# Substitutions in an antibody Fv against a bacterial SCP orthologue domain

The starting design was an antibody Fv modelled against a bacterial SCP orthologue domain-containing protein from Actinomycetes, sitting across a largely helical surface. All structures and binding outcomes here are computer predictions based on a model's assessment of the interface, not measurements.

Target sequence: MARRRIDPGEGELALAAWQRGEATPAQVRTAVRYGLQTLADRAPGTSVEVRVPPAGVVQVIEGPRHTRGTPPNVVETNPDTFLALATGQTSWPDAVGSGAVTASGSRANLTGWLPLWP

Starting design: VH: EVQLVQSGAEVKKPGASVKVSCKASGYDIRYDGYHWVRQAPGQGLEWIGGIVLLIDKIVYRRKFQGRVTMTADTSTSTVYMELSSLRSEDTAVYYCARSPSWSTINVWGQGTLVTVSS VL: DVQVTQSPSSLSASVGDRVTITCRSSQSLENEDGDNLLSWYLHKPGKAPQLLIYEASMRQSGVPDRFSGSGSGTDFTLTISSLQPEDFATYYCMQTKSDPRTFGQGTKVEIK

Co-folded model of the target and the binder:
């Protein structure tokens, strides 16, 4: 893992640049990492893996850790979709229904934790 | 599109101060970086410093530390640079410039000529 | 402070020529993700500078495709594939990896 925590001010600036359509690729990654960090802080745990390549991955939500012989709980999406979910520009059902989010496993549902910043 | 309009040319004596204004019409200036860059006659571009209001970030190039103050007024969407203890070598065109958050400068004001002469 | 140095300081060229300008940094401009935090500007007397290239190779919206940037780490290049009359100007590189932000000394492109 090894990535340092994103300072909230740095994260907010990157997010604002994304919302204005002015974020560079580096700023998009910073905004995503800030969102993943925020999600992990609010929903600590290891039962669900949230992947947003290439920006990052976190473990979230309290519950049983994945055991051998059962499907892992994984959420995978792209940076723009993650940020749209985090800011309330799209909903979880719409994003999963359109295929913008891939959610596998019985606990792979972030509805109760999104948006992060209404 | 953000547009930066600077105050008019100034003539000053050595030892005086100058305050240049830069209005960012139609924008909430809290979320962007505002930079000051100068060009003395026959010289290249020189970054003086910049601010980001949201995170209380202020950075001055060391050679100007102690002589420069950058401020802003969100109610008028105006940023300011004040340079004190003026010398003849401070004669230059002073530009304000904007970057989305603290990224690349992408918009420039028209420039303000400051002339320091006895 | 990170210093950036341009080469050449000036050059003479004709319309249609391919022009290459280099920028060297005293430290790597690459961040943890591999982005190169260097930009290129065009500046004409009496006008504000104009952004051409950001993050070493990304063309700013509205900039003609004859302008391209390349390079990584400490060595960067701006290329103008076919010089046009409006391209005679002074060009600056600028690093944004660390504060203070610093410009190269400039490269003046003149009519031969």
């Amino acid at each position: 893992m090894a990535r340092r925590r994103i300072d909230p001010g740095e994260g907010e600036l990157a997010l604002a640049a994304w919302q204005r359509g002015e974020a560079t690729p580096a700023q998009v990654r910073t905004a995503v990492r800030y969102g993943l960090q925020t999600l992990a802080d609010r929903a600590p745990g290891t039962s669900v893996e949230v992947r947003v390549p290439p920006a990052g991955v976190v473990q979230v939500i309290e519950g049983p850790r994945h055991t051998r012989g059962t499907p892992p709980n994984v959420v995978e999406t792209n940076p723009d979709t993650f940020l749209a979910l985090a800011t309330g520009q799209t909903s979880w059902p719409d994003a999963v229904g359109s295929g913008a989010v891939t959610a596998s496993g019985s606990r792979a549902n972030l509805t109760g934790w999104l948006p992060l910043w209404p | 599109e953000v547009q930066l309009v600077q105050s008019g040319a100034e003539v000053k004596k050595p030892g005086a101060s100058v305050k240049v204004s830069c209005k960012a019409s139609g924008y909430d200036i809290r979320y962007d970086g505002y930079h000051w860059v100068r060009q003395a006659p026959g010289q290249g571009l020189e970054w003086i410093g910049g601010i980001v209001l949201l995170i209380d970030k202020i950075v001055y190039r060391r050679k100007f530390q102690g002589r420069v103050t950058m401020t802003a007024d969100t109610s008028t969407s105006t940023v300011y640079m004040e340079l004190s203890s003026l010398r003849s070598e401070d004669t230059a065109v002073y530009y304000c410039a904007r970057s989305p958050s603290w990224s690349t400068i992408n918009v420039w004001g028209q420039g303000t000529l400051v002339t320091v002469s006895s | 402070d990170v210093q950036v140095t341009q080469s050449p300081s000036s050059l003479s060229a004709s319309v249609g020529d391919r022009v290459t300008i280099t920028c060297r940094s005293s430290q790597s401009l690459e961040n943890e993700d591999g982005d190169n935090l260097l930009s290129w500007y065009l500046h004409k007397p009496g006008k504000a500078p104009q952004l051409l290239i950001y993050e070493a190779s990304m063309r700013q919206s509205g900039v003609p495709d004859r302008f391209s940037g390349s390079g990584s780490g400490t060595d960067f290049t701006l290329t103008i594939s076919s010089l046009q009359p409006e391209d005679f100007a002074t060009y600056y590189c600028m690093q944004t990896k660390s504060d203070p932000r610093t410009f190269g000394q400039g490269t003046k492109v003149e009519i031969k």

Numbering runs sequentially along each chain. Heavy-chain V52, L54 and I55 gathered around target L13, while heavy-chain D32 and R98 formed salt bridges with target R20 and E22, respectively. The acidic light-chain CDR-L1 faced target R3, R4, R29 and R33, and light-chain Y54 and E55 rested on target T24. Each variant was built on and compared with the template, the best design at that point.

## Heavy-chain Y27->D and light-chain D35->W

Predicted affinity decreased with heavy-chain Y27->D and light-chain D35->W. The tyrosine had only grazed target R20, whereas the aspartate had formed a salt bridge with target R29, which tryptophan cannot make. The variant could not be placed reliably, so that explanation remained an inference.

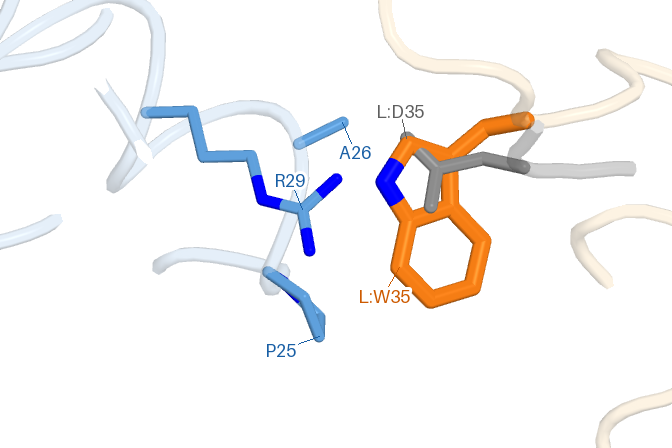
Light-chain D35->W is shown near target P25, A26 and R29, with the old side chain gray, the new one orange and target residues blue. Only one of the repeated predictions is pictured each time, with dashes for its possible hydrogen bonds; the discussion ignores those that don't recur across predictions.

## Heavy-chain R30->I and light-chain E32->D

Heavy-chain R30->I with light-chain E32->D was predicted to weaken binding. The arginine had no lasting target contact, but the glutamate had paired with target R3 and R4. Aspartate keeps the charge with less reach, which may have mattered, although no dependable structure emerged to show it.

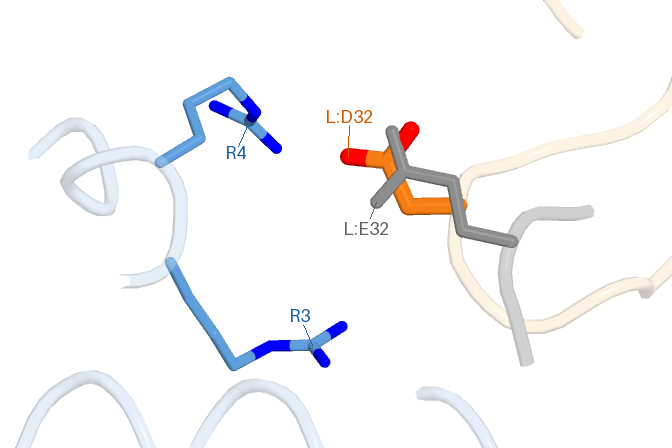
Light-chain E32->D is shown beside target R3 and R4.

## Heavy-chain Y31->A and light-chain D33->Y

The calculation disfavored heavy-chain Y31->A combined with light-chain D33->Y. These substitutions removed a ring that had lain against target A16 and a charge that had engaged target R3, R29 and R33. Either loss could have been responsible, and the variant's placement was uncertain.

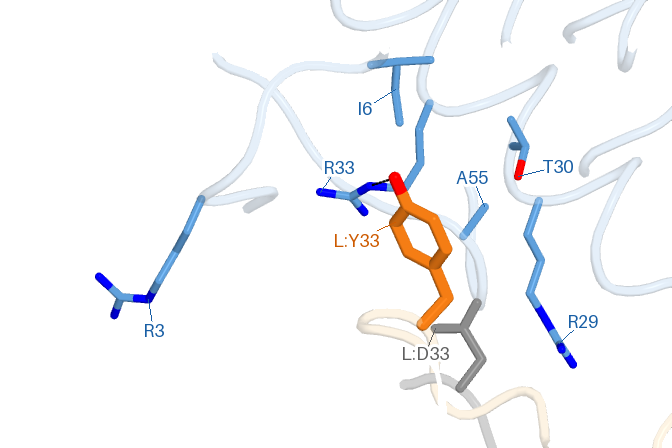
Light-chain D33->Y appears among target residues including R3, R29 and R33.

## Light-chain D35->F and E55->Y

A variant carrying light-chain D35->F and E55->Y was predicted to bind more weakly. Aromatic rings replaced the acids that had supplied a salt bridge to target R29 and a hydrogen bond to target T24. Those polar contacts were plausibly missed, but the new arrangement could not be modelled with confidence.

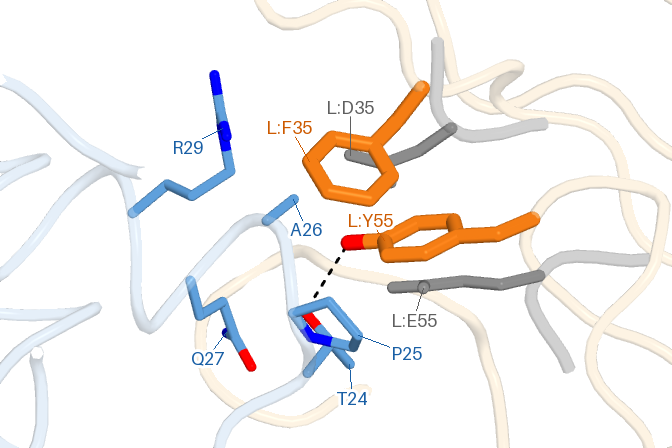
Light-chain E55->Y and D35->F are drawn with target T24 through Q27 and R29.

## Light-chain L37->F and M58->Y

With light-chain L37->F and M58->Y, predicted affinity increased greatly. Neither original residue had touched the target consistently. Now the phenylalanine in CDR-L1 lay against target A26, and the tyrosine in CDR-L2 against target P25. Light-chain D35 also gained contact with target A26, and light-chain E55 hydrogen-bonded to that alanine's backbone.

Proline and alanine offer compact nonpolar surfaces, which the broad rings probably covered better than leucine and methionine could. Their separate contributions were unresolved, and both entered the template.

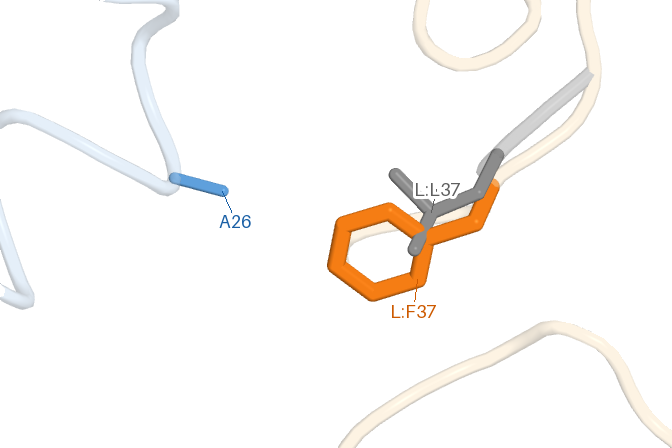
Light-chain L37->F is shown next to target A26.

## Heavy-chain P100->A and T104->P

Heavy-chain P100->A and T104->P, both in CDR-H3, were together predicted to strengthen binding. Position 100 stayed against target E22, but its backbone hydrogen bond moved from target Q27 to R20. The new proline brushed target T24, where threonine had made no persistent contact.

Heavy-chain S103 gained a backbone hydrogen bond to target Q27, while heavy-chain S101 lost its hold on target L13 and Q27. Because proline restricts the backbone, the loop may have settled into a more suitable shape. Both substitutions were carried forward.

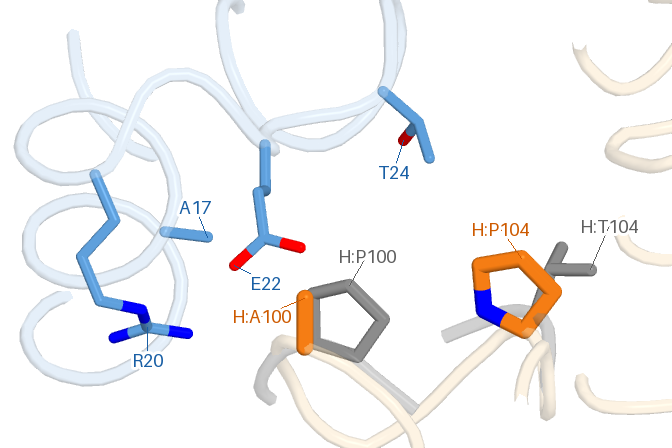
Heavy-chain P100->A and T104->P appear with target A17, R20, E22 and T24.

## Light-chain D35->G and E55->D

Light-chain D35->G with E55->D sharply decreased predicted affinity. Glycine gave up the salt bridge to target R29 and the packing against A26. The shorter acid at position 55 lost the hydrogen bonds to target T24 and the A26 backbone, suggesting that reach mattered there. Farther away, heavy-chain L54 lost contact with target E12 and L13.

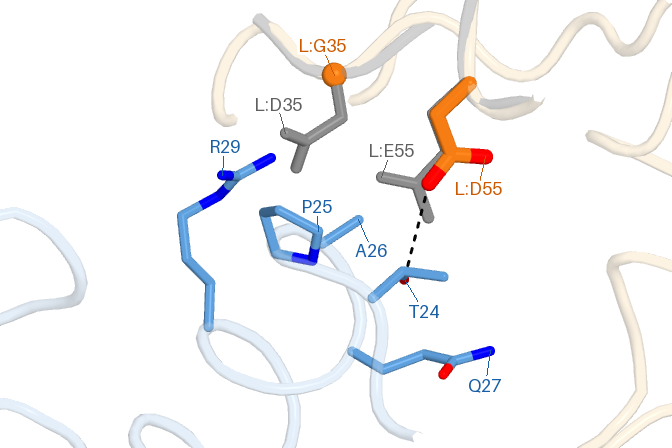
Light-chain E55->D and D35->G are shown with target T24 through Q27 and R29.

## Heavy-chain S103->T and light-chain Y54->Q

The pairing of heavy-chain S103->T and light-chain Y54->Q was strongly disfavored by the calculation. Threonine leaned on target Q27 without the backbone hydrogen bond that serine had made. Glutamine scarcely reached target T24, which the framework tyrosine had covered. The added branch, the missing ring or both may have spoiled the fit.

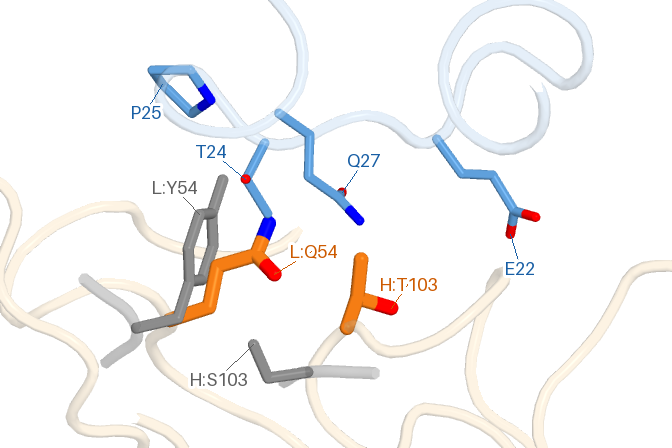
Heavy-chain S103->T and light-chain Y54->Q are drawn near target E22, T24, P25 and Q27.

## Heavy-chain I55->M and A100->P

The variant with heavy-chain I55->M and A100->P was predicted to bind more tightly. Methionine in CDR-H2 met target G9 and L13, as isoleucine had. The restored proline stayed against target E22 and returned the backbone hydrogen bond from target R20 to Q27. Flexible methionine may have fitted the helix better, but these similar contacts did not clearly explain the gain. This variant became the template.

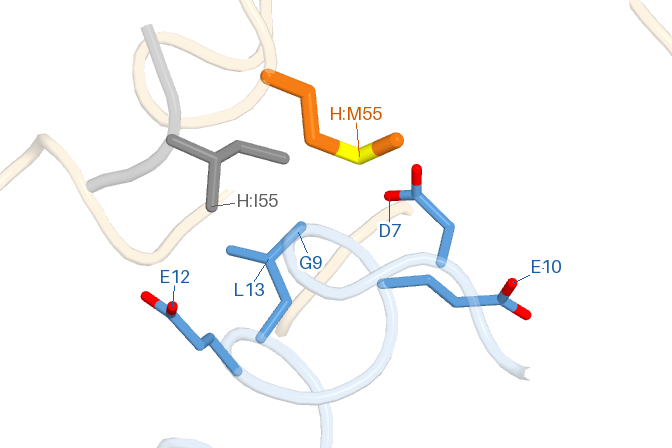
Heavy-chain I55->M is shown with target D7, G9, E10, E12 and L13.

## Heavy-chain R98->G and S103->N

Predicted affinity fell steeply after heavy-chain R98->G and S103->N. Asparagine preserved the backbone hydrogen bond to target Q27, but glycine eliminated the salt bridge to target E22. Relief of the repulsion from target R20 and a new bridge between light-chain D33 and target R29 apparently did not compensate.

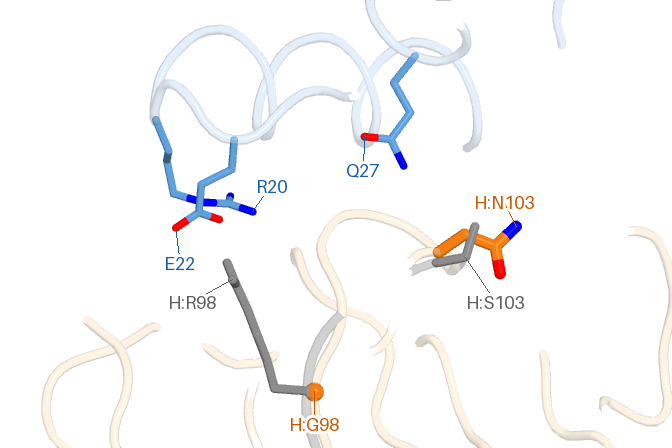
Heavy-chain R98->G and S103->N appear beside target R20, E22 and Q27.

## Heavy-chain P100->M and light-chain D33->Y

Heavy-chain P100->M with light-chain D33->Y was predicted to weaken binding greatly. Methionine kept proline's contacts and added target A17, yet heavy-chain S103 lost its backbone hydrogen bond to target Q27. Tyrosine replaced a salt bridge to target R33 with simple packing. A looser CDR-H3 and the missing charge were both plausible causes.

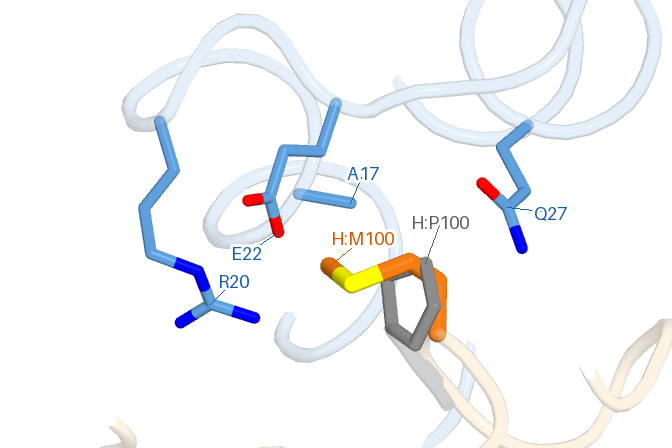
Heavy-chain P100->M is drawn with target A17, R20, E22 and Q27.

## Heavy-chain S101->A and light-chain E55->I

Combining heavy-chain S101->A and light-chain E55->I decreased predicted affinity. Alanine settled against target L13, which serine had only skimmed. Isoleucine still touched target T24 but could not reproduce glutamate's hydrogen bonds to T24 and A26, and light-chain D35 slipped off target A26. These losses seemingly outweighed the gains, which included a salt bridge from light-chain D33 to target R29.

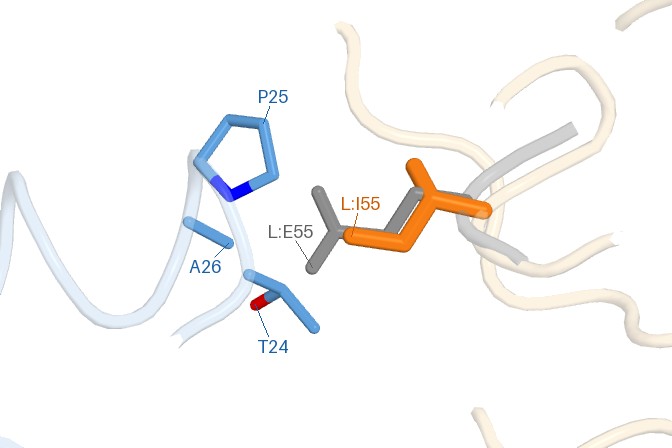
Light-chain E55->I is shown near target T24, P25 and A26.

## Heavy-chain Y27->D and P100->H

The calculation heavily disfavored heavy-chain Y27->D with P100->H. In this template the tyrosine both lay against target R20 and hydrogen-bonded to it, whereas aspartate offered a salt bridge. Histidine retained proline's contacts and added a hydrogen bond to target E22. The contacts alone did not explain the drop, though lost aromatic packing or loop rigidity might have contributed.

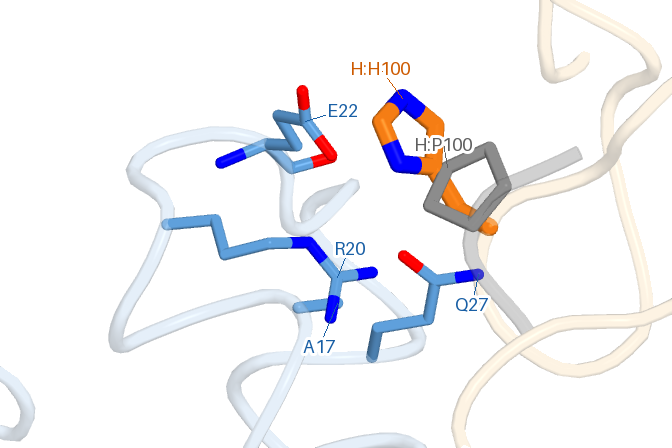
Heavy-chain P100->H appears with target A17, R20, E22 and Q27.

## Light-chain D33->G and Y58->I

With light-chain D33->G and Y58->I, the Fv was predicted to bind far more weakly. Glycine forfeited the salt bridge to target R33, while isoleucine still met target P25, perhaps less snugly than a flat ring. Heavy-chain P104 also lost its packing against target T24, and the backbone hydrogen bond of heavy-chain P100 switched from target Q27 to R20.

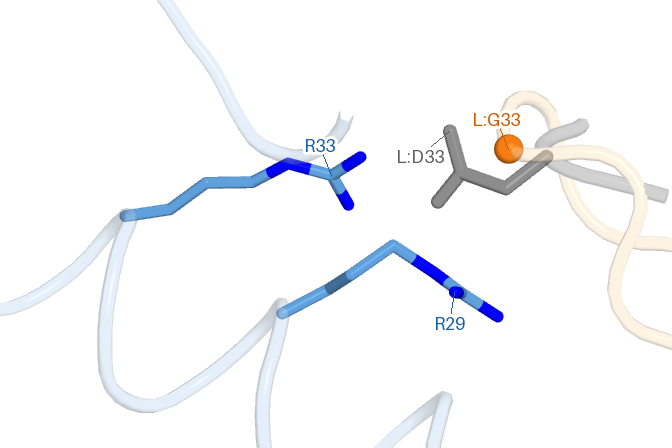
Light-chain D33->G is shown beside target R29 and R33.

## The final design and what the target favors

The best design carried heavy-chain I55->M and T104->P with light-chain L37->F and M58->Y. It had a confidently modelled interface and was predicted to bind far more tightly than the start.

Final design: VH: EVQLVQSGAEVKKPGASVKVSCKASGYDIRYDGYHWVRQAPGQGLEWIGGIVLLMDKIVYRRKFQGRVTMTADTSTSTVYMELSSLRSEDTAVYYCARSPSWSPINVWGQGTLVTVSS VL: DVQVTQSPSSLSASVGDRVTITCRSSQSLENEDGDNFLSWYLHKPGKAPQLLIYEASYRQSGVPDRFSGSGSGTDFTLTISSLQPEDFATYYCMQTKSDPRTFGQGTKVEIK

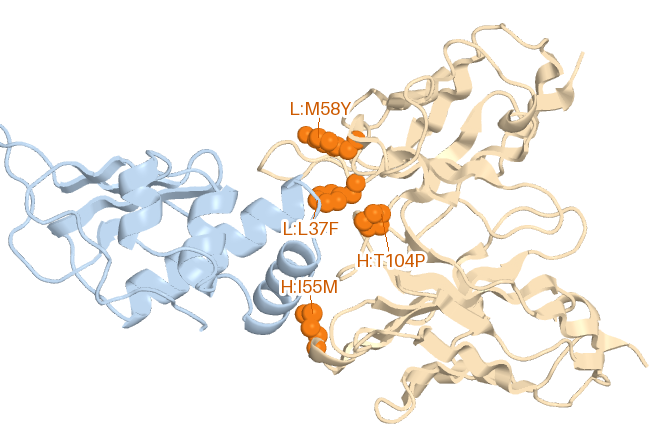
The final complex is shown with the target pale blue, the binder pale orange and side chains that differ from the start as orange spheres.

The predictions favored aromatic cover over target T24, P25 and A26 from light-chain Y54, Y58 and F37, with light-chain E55 long enough to hydrogen-bond there. They also favored acids at light-chain 33 and 35, facing target R33 and R29.

On the heavy chain, the preferred design placed nonpolar V52, L54 and M55 around target L13, Y27 and D32 at target R20, and positively charged R98 at target E22. Heavy-chain prolines 100 and 104 and the small S103 accompanied backbone hydrogen bonding to target Q27.

Because substitutions came in pairs, preferences at single positions remained inferences. Overall, the predictions argued against removing the charged partners, shortening the glutamates or trading the interface rings for smaller side chains. Added aromatics were favored where they made new contacts, and disfavored in variants where they displaced an interacting acid.